User: A phenylalanine sits in a loop at the binding site of this target, the DUF4325 domain-containing protein from Mesorhizobium sp. B2-3-4. I have its sequence and a 94-residue minibinder.

Target: MQEKTMIQFAEFTRFPGAGLREQGGYSGQQFREDILTPALRTAKETGSLVVVNLDGTMGLSTAFSREAFGGLVSRDGFTSAELKALLVIEGEDPSSSVFIKEAWEYIASAKPAAVH

Starting binder: MEEEKELREEVREEREETILIIEEILKILEEGFGDIDKISPNQLEGFKGVERYLIVLLEKIKKDPNLNLEKQLKRLKKIKKDLIEIKEEILENN

Co-folded model of the target and the binder:
């Protein structure tokens, strides 16, 4: 049985803010750095999944989503291929499919971090 | 037949109420936060997220007249109440 780390986005915040930490609390950068990336690194080591459930949140701005999800590639060194194996984004709200699609579009279009 | 007809009427009424409350919330966002100096940049980004959610939800509702919206209607009532309280707090501090 493959283990899963369940992230209920609404437990982080029901009212997400801007993209960058310097712009204020509950930012996409904060979510990525404090919750999402640590969970994904553990999942990569253990062969498990990270599941982000969007239900209960008020909605994500484009700036938030770009930093939270695009930043996985552009800042934190994941590849799109790795994330497809490690990350599931889900929600039952009728609007969720749009936000899920956008998150994956930001991941797919992000330029890899310059690690060297 | 009678049960089917009653269910469709309940779905229609729920849909109509949901659309109405979405439009009310969008109007509150457009009108109620016109004083940018009293809203932090971070709060403004949050309100943009709510606006995006509502626009996307409205599009989904228009495309599928049979969506079950019971959970969404409950959430929207809470969102409206919260936004009215925030607006009242902003006005009170003037």
């Amino acid at each position: 049985m493959q283990e899963k780390t369940m992230i209920q986005f609404a437990e982080f915040t029901r009212f997400p803010g801007a993209g960058l930490r310097e712009q204020g609390g509950y930012s996409g950068q904060q979510f990525r750095e404090d919750i999402l990336t640590p969970a994904l690194r553990t999942a990569k080591e253990t062969g498990s999944l990270v599941v982000v459930n969007l239900d209960g949140t008020m909605g994500l701005s484009t700036a938030f989503s770009r930093e939270a999800f695009g930043g996985l590639v552009s800042r934190d060194g994941f590849t799109s291929a790795e994330l497809k194996a490690l990350l599931v984004i889900e929600g039952e709200d009728p609007s969720s499919s749009v936000f899920i699609k956008e998150a994956w579009e930001y991941i797919a279009s992000a330029k890899p971090a310059a690690v060297h | 037949m009678e049960e089917e007809k009653e269910l469709r009427e309940e779905v229609r009424e729920e849909r109509e109420e949901t659309i109405l409350i979405i439009e009310e919330i969008l109007k509150i966002l457009e009108e109620g936060f016109g004083d940018i100096d009293k809203i932090s940049p971070n709060q403004l980004e949050g309100f943009k997220g709510v606006e995006r959610y509502l626009i996307v939800l409205l599009e989904k509702i228009k495309k599928d007249p049979n969506l079950n919206l019971e959970k969404q209607l409950k959430r929207l009532k809470k969102i409206k109440k919260d936004l009215i309280e925030i607006k009242e707090e902003i006005l009170e501090n003037n």

How do they meet?

Advisor: The structures and binding outcomes here are all computational predictions, not measurements. The binder mainly uses its second and third helices. Binder F47 and V50 touch that phenylalanine, target F15. Binder R52 pairs with target E102, Y53 lies against target M58, D93, S95 and F99, and K60 reaches target P94 and S97. Each mutant changes the binder and is compared with the incumbent, the best design so far.

User: What does R52V+K60V do in helix 2?

Advisor: The calculation strongly disfavors it, and finds no reliable binding arrangement. Valine can supply neither R52's salt bridge to target E102 and hydrogen bond to the target L60 backbone, nor K60's hydrogen bond to target S97. Either loss could matter.

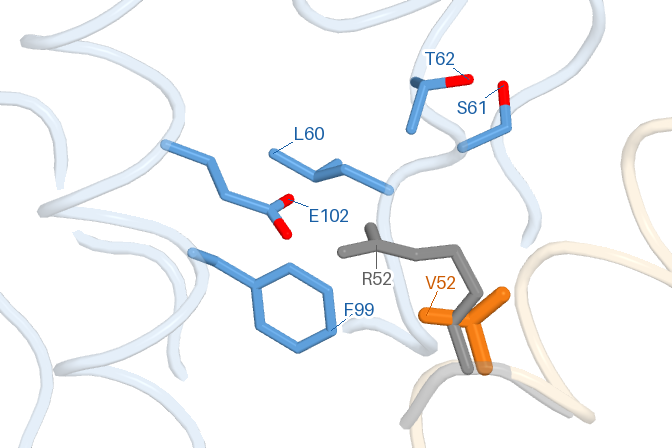
R52V near target L60, T62, F99 and E102, with the old side chain gray, the new one orange and target residues blue. Each close-up shows one of several predicted models, with close polar atoms joined by dashes; the text follows the consensus of the predictions, so the two can differ.

User: And R52I+K60Y?

Advisor: This pair is disfavored. Y60 preserves the contacts with target P94 and S97, whereas I52 retains only target F99. Losing arginine's polar bonds is a plausible cost, though binder Q72 also loses its hydrogen bond to target D93.

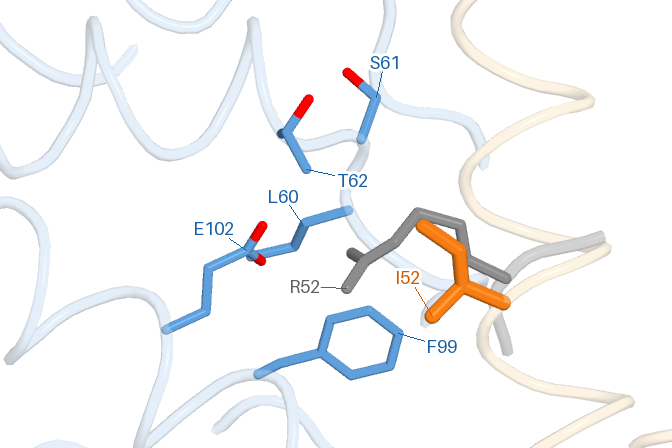
R52I beside target L60, T62, F99 and E102.

User: What about I79L+D82E in helix 3?

Advisor: The calculation favors it, making it the incumbent. Position 79 moves from target M58 to F15. D82 only grazed target M58, but E82, one carbon longer, forms a salt bridge with target R14 and also touches F15. Better coverage of this loop may explain the gain.

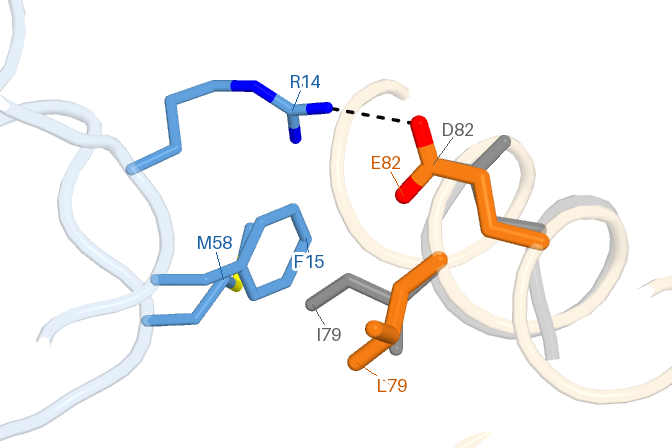
I79L and D82E with target R14, F15 and M58.

User: How does P41Q+G46M+L83M fare?

Advisor: It is favored and carried forward. Positions 46 and 83 previously offered little or no contact, and both methionines now rest against target F15, their flexible nonpolar chains suiting an aromatic ring. Q41 merely brushes target Q23. Binder G49 also gains a backbone hydrogen bond with target G59. No change can be credited alone.

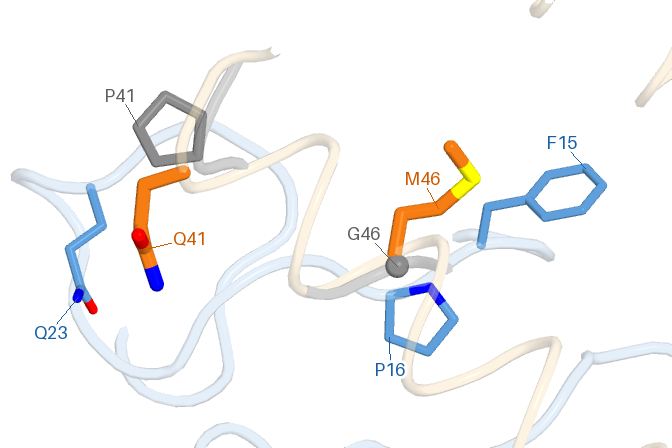
G46M and P41Q with target F15, P16 and Q23.

User: What happens with R52K+L57I?

Advisor: The calculation is essentially indifferent, so the incumbent stays. Lysine keeps the salt bridge to target E102 and the contact with F99, while dropping the bond to the target L60 backbone. I57 still touches target P94 and adds S95. Both changes appear to preserve enough of the original chemistry.

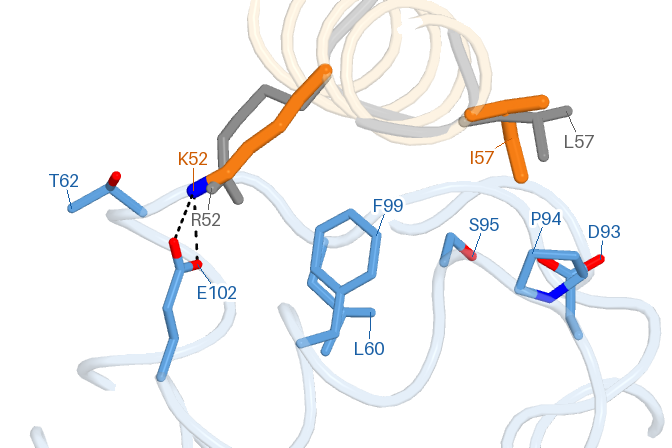
R52K and L57I with target L60, P94, S95, F99 and E102.

User: Consider E45H+R52M+K60R+E82F.

Advisor: That mutant is heavily disfavored. H45 maintains the hydrogen bond to target S61, but M52 and F82 give up salt bridges to target E102 and R14, and R60 misses the bond to target S97. The polar losses may add up.

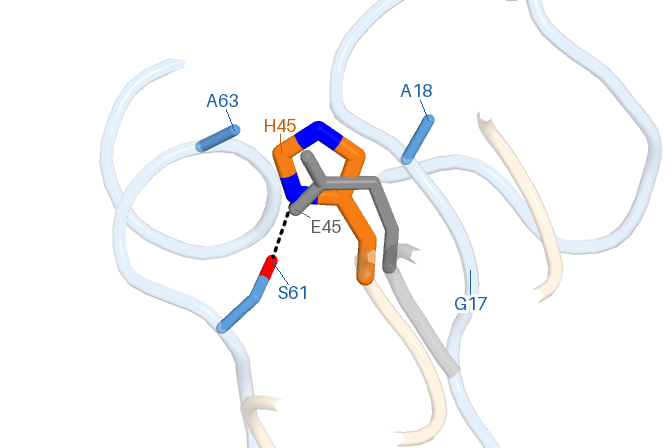
E45H near target G17, A18 and S61.

User: What of Y53K+V56R+K78R+E82L?

Advisor: It too is strongly disfavored, with no dependable model of the complex. The changes remove Y53's ring and E82's partnering charge for target R14, and put a long, charged chain where V56 met target S95 and V98. Their separate costs are unknown.

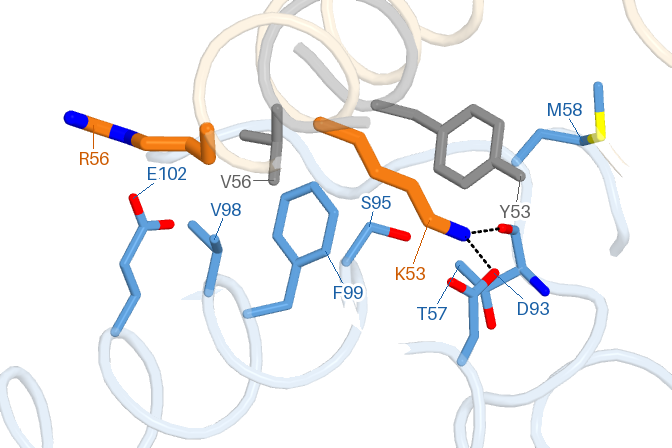
Y53K and V56R with target M58, D93, S95 and V98.

User: How about Y53W+K60A?

Advisor: The calculation disfavors it. Tryptophan stays against target M58 but trades tyrosine's hydrogen bond to D93 for one to S95. Alanine hardly reaches target P94 and cannot bond to S97. Either the bulkier ring or the shortened side chain could be responsible.

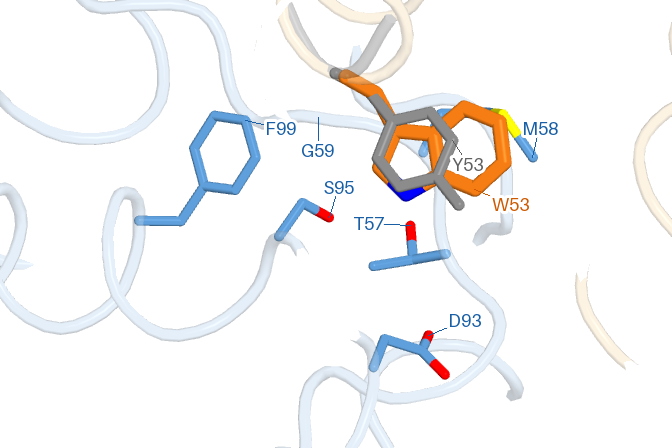
Y53W among target M58, D93, S95 and F99.

User: And Q41M+R52M+R75L+E82D?

Advisor: It comes out about level and is not kept. M52 touches target F99 without arginine's polar bonds. L75 exchanges a salt bridge to target D93 for contact with G56 and M58, D82 still pairs with target R14, and M41 remains peripheral. So the bridge to target E102 is dispensable in this combination, perhaps offset by the new packing.

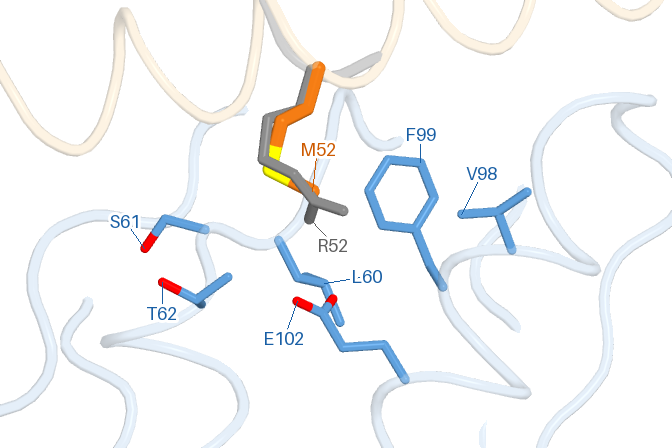
R52M beside target L60, F99 and E102.

User: What does E45D+Y53L give?

Advisor: Neither favored nor disfavored, it leaves the incumbent in place. The shorter D45 loses the hydrogen bond to target S61. L53 loses the one to target D93 but fits against M58, G59 and F99, suggesting that nonpolar bulk can do much of tyrosine's job.

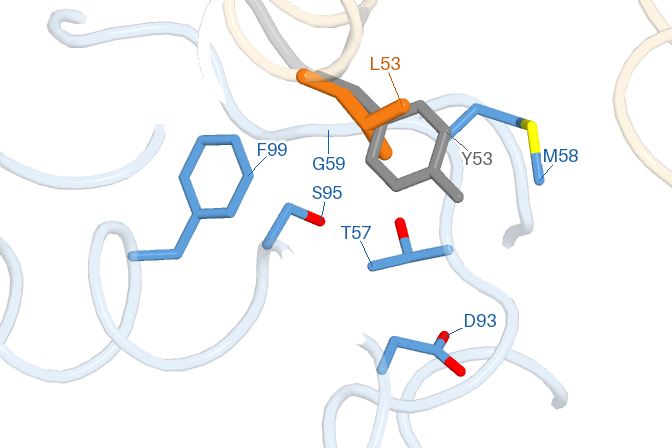
Y53L among target M58, G59, D93 and F99.

User: What about E45M+R52H+Y53R+K78M?

Advisor: This combination is disfavored by the calculation. M45 cannot hydrogen-bond to target S61, H52 reduces the salt bridge with target E102 to a hydrogen bond, and binder G49 loses its backbone bond. R53 gains a salt bridge to target D93, and M78 removes a positive charge near target R14, but these apparently fail to compensate.

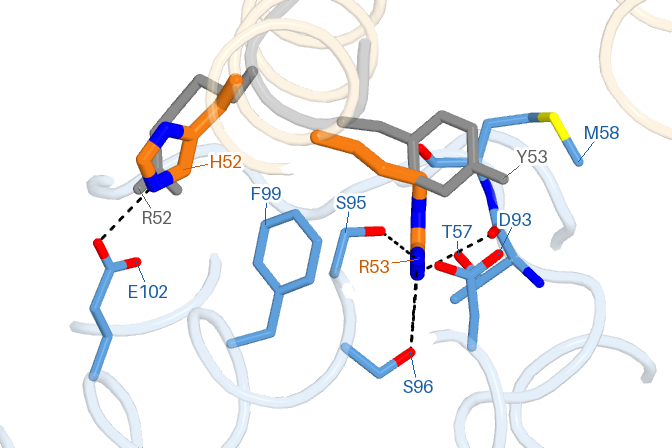
Y53R and R52H with target M58, D93, F99 and E102.

User: How does G49Y+R52L+Y53T+K78Y do?

Advisor: The calculation weighs heavily against it and cannot place the binder with confidence. G49 lay backbone to backbone with target G59, where a tyrosine probably lacks room. The side chains of R52 and Y53 are gone too, so crowding is only one possible cause.

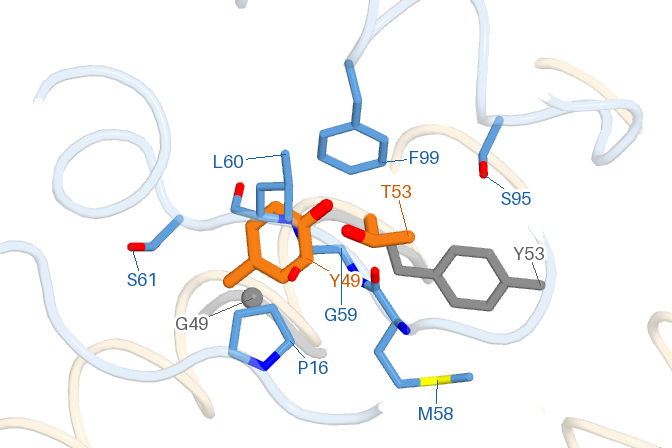
G49Y and Y53T laid onto the earlier design's pose, near target M58, G59, L60 and F99.

User: And K60R+L67F+R75H?

Advisor: It is disfavored. R60 keeps lysine's contacts with target P94 and S97, and F67, in a binder loop, still touches target P94. H75 meets target G56 but loses the salt bridge to D93. The earlier mutant containing R75L lost that bridge and stayed level, so the contacts leave this decline largely unexplained.

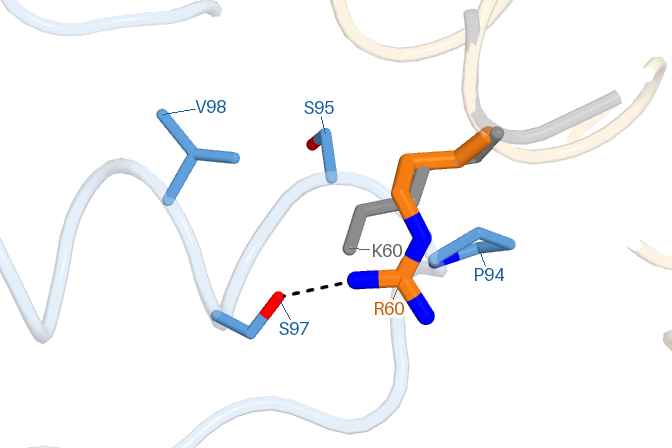
K60R beside target P94, S95 and S97.

User: What happens with K48E+V56A+N68Q+I86R?

Advisor: Favored by the calculation, it becomes the incumbent. K48 and I86 had no lasting contacts. Now E48 touches target S61 and hydrogen-bonds to both the backbone and side chain of T62, a good match for a carboxylate, while R86 lies against target F15. A56 keeps valine's contacts with target S95 and V98, and Q68 makes none. The new contacts at 48 and 86 are the likeliest contributors.

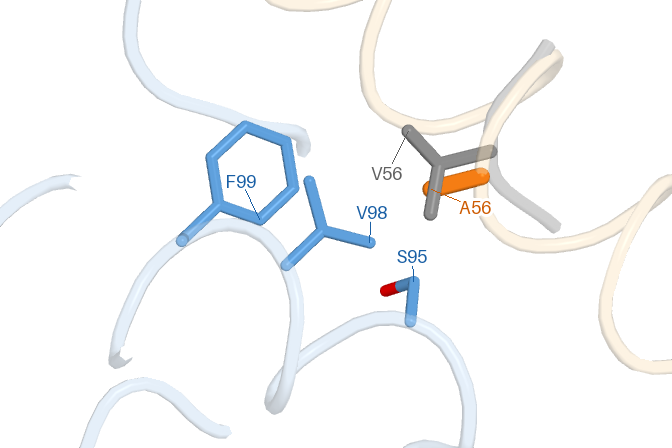
V56A next to target S95, V98 and F99.

User: What of E48I+G49I+L57R?

Advisor: It is sharply disfavored, and the predicted arrangement is unreliable. I48 cannot make glutamate's bonds to target T62, I49 adds branched bulk close to target G59, and R57 puts a charge where leucine met target P94. Any of these could hurt.

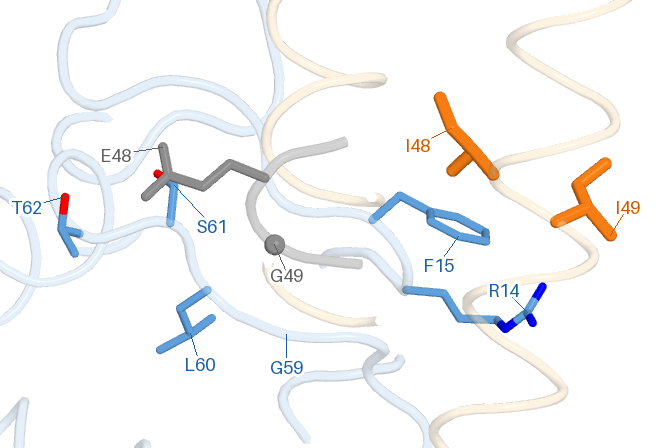
G49I and E48I laid onto the earlier design's pose, near target G59, L60, S61 and T62.

User: How about N42F+Y53F+R75Y+R86Y?

Advisor: The calculation strongly disfavors this set. The binder shifts, and F42 lacks asparagine's hydrogen bonds to the backbone of target A18 and G25. F53 moves toward target P94 and V98. Y75 bonds to target S95 instead of pairing with D93, while Y86 stays on target F15. Binder E45 loses target S61 as well. The lost polar bonds may have held the original alignment.

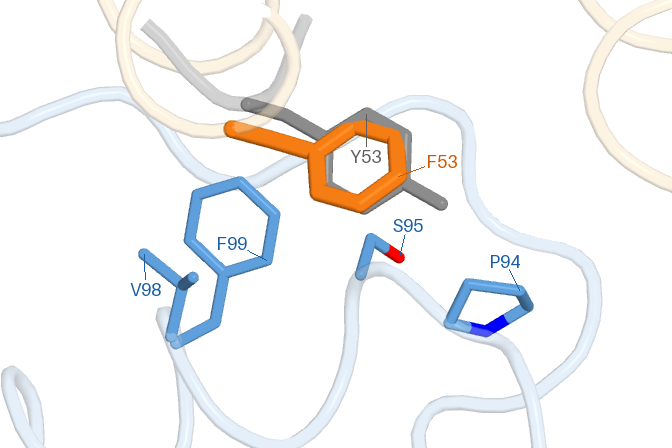
Y53F with target P94, S95, V98 and F99, the old binder laid onto the new pose.

User: And G49M+M83E?

Advisor: This pair is also strongly disfavored. M49 touches target P16, M58, G59 and L60, yet binder N42 loses much of its hold on the target loop, as if methionine wedged the surfaces apart. E83 also abandons methionine's contact with target F15, so the cost may be shared.

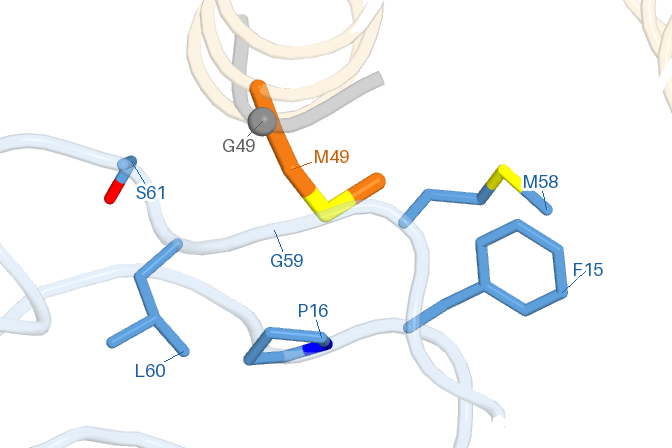
G49M among target P16, M58, G59 and L60.

User: What does N42G+E45M+E82K do?

Advisor: The calculation disfavors it by a wide margin. G42 loses the bonds to target A18 and G25, and M45 the bond to target S61. K82 leaves target R14 and F15, plausibly repelled by the arginine. Farther along, binder A56 and L57 lose their target contacts too.

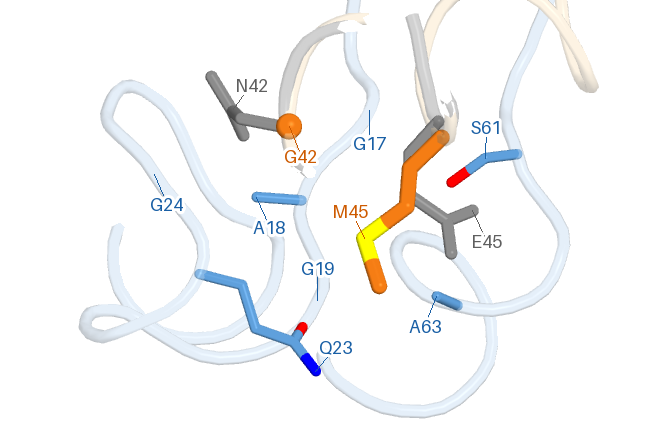
E45M and N42G with target G17, A18, Q23 and S61.

User: What about N42H+G49K+Y53R?

Advisor: It is heavily disfavored, with no trustworthy binding arrangement. It replaces the amide that bonded to target A18 and G25, puts lysine into the tight approach to target G59, and swaps the ring beside target M58 and F99 for a charge. All four mutants that enlarge G49 fare badly, which suggests crowding, although each carries other changes.

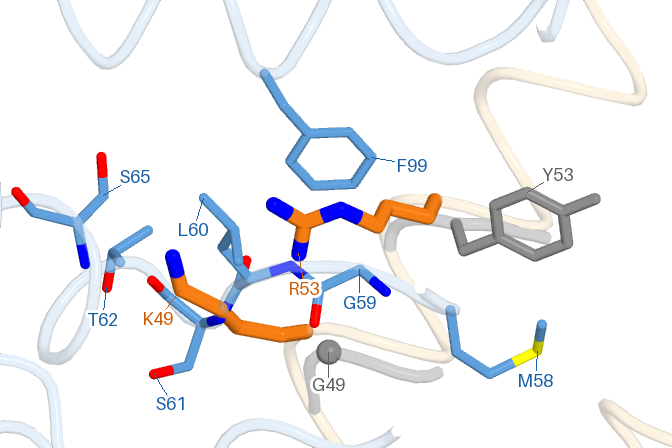
Y53R and G49K laid onto the earlier design's pose, near target M58, G59, S61 and F99.

User: Which design is best overall?

Advisor: The one combining I79L+D82E, P41Q+G46M+L83M and K48E+V56A+N68Q+I86R. The calculation favors it greatly over the start and models its interface confidently.

Final binder: MEEEKELREEVREEREETILIIEEILKILEEGFGDIDKISQNQLEMFEGVERYLIALLEKIKKDPNLQLEKQLKRLKKLKKEMIERKEEILENN

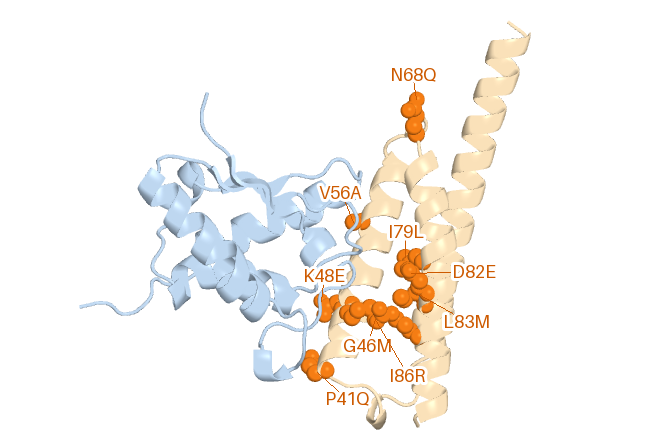
The final complex, target pale blue and binder pale orange, with side chains that differ from the start as orange spheres.

User: So what does this target want from a binder?

Advisor: The predictions favor surrounding target F15 with nonpolar side chains at binder positions 46, 50, 79 and 83, joined by R86, with an acid at 82 to pair with target R14. Every favored mutant adds contact with that phenylalanine.

Along binder helix 2, they favor asparagine at 42 for the target backbone, an acid at 45 near target S61, glutamate at 48 for target T62, and glycine at 49. Position 52 suits arginine or lysine facing target E102, though methionine passes in one combination. Position 53 suits tyrosine or leucine against target M58 and F99. Alanine suffices at 56, while leucine or isoleucine at 57 and lysine at 60 cover target P94. In helix 3, Q72 and R75 provide polar partners for target D93.

The predictions argue against bulk at 49, positive charge at 53 or 82, replacing N42, and stripping several polar contacts together. Because every mutant combines changes, these preferences are inferences about the individual positions.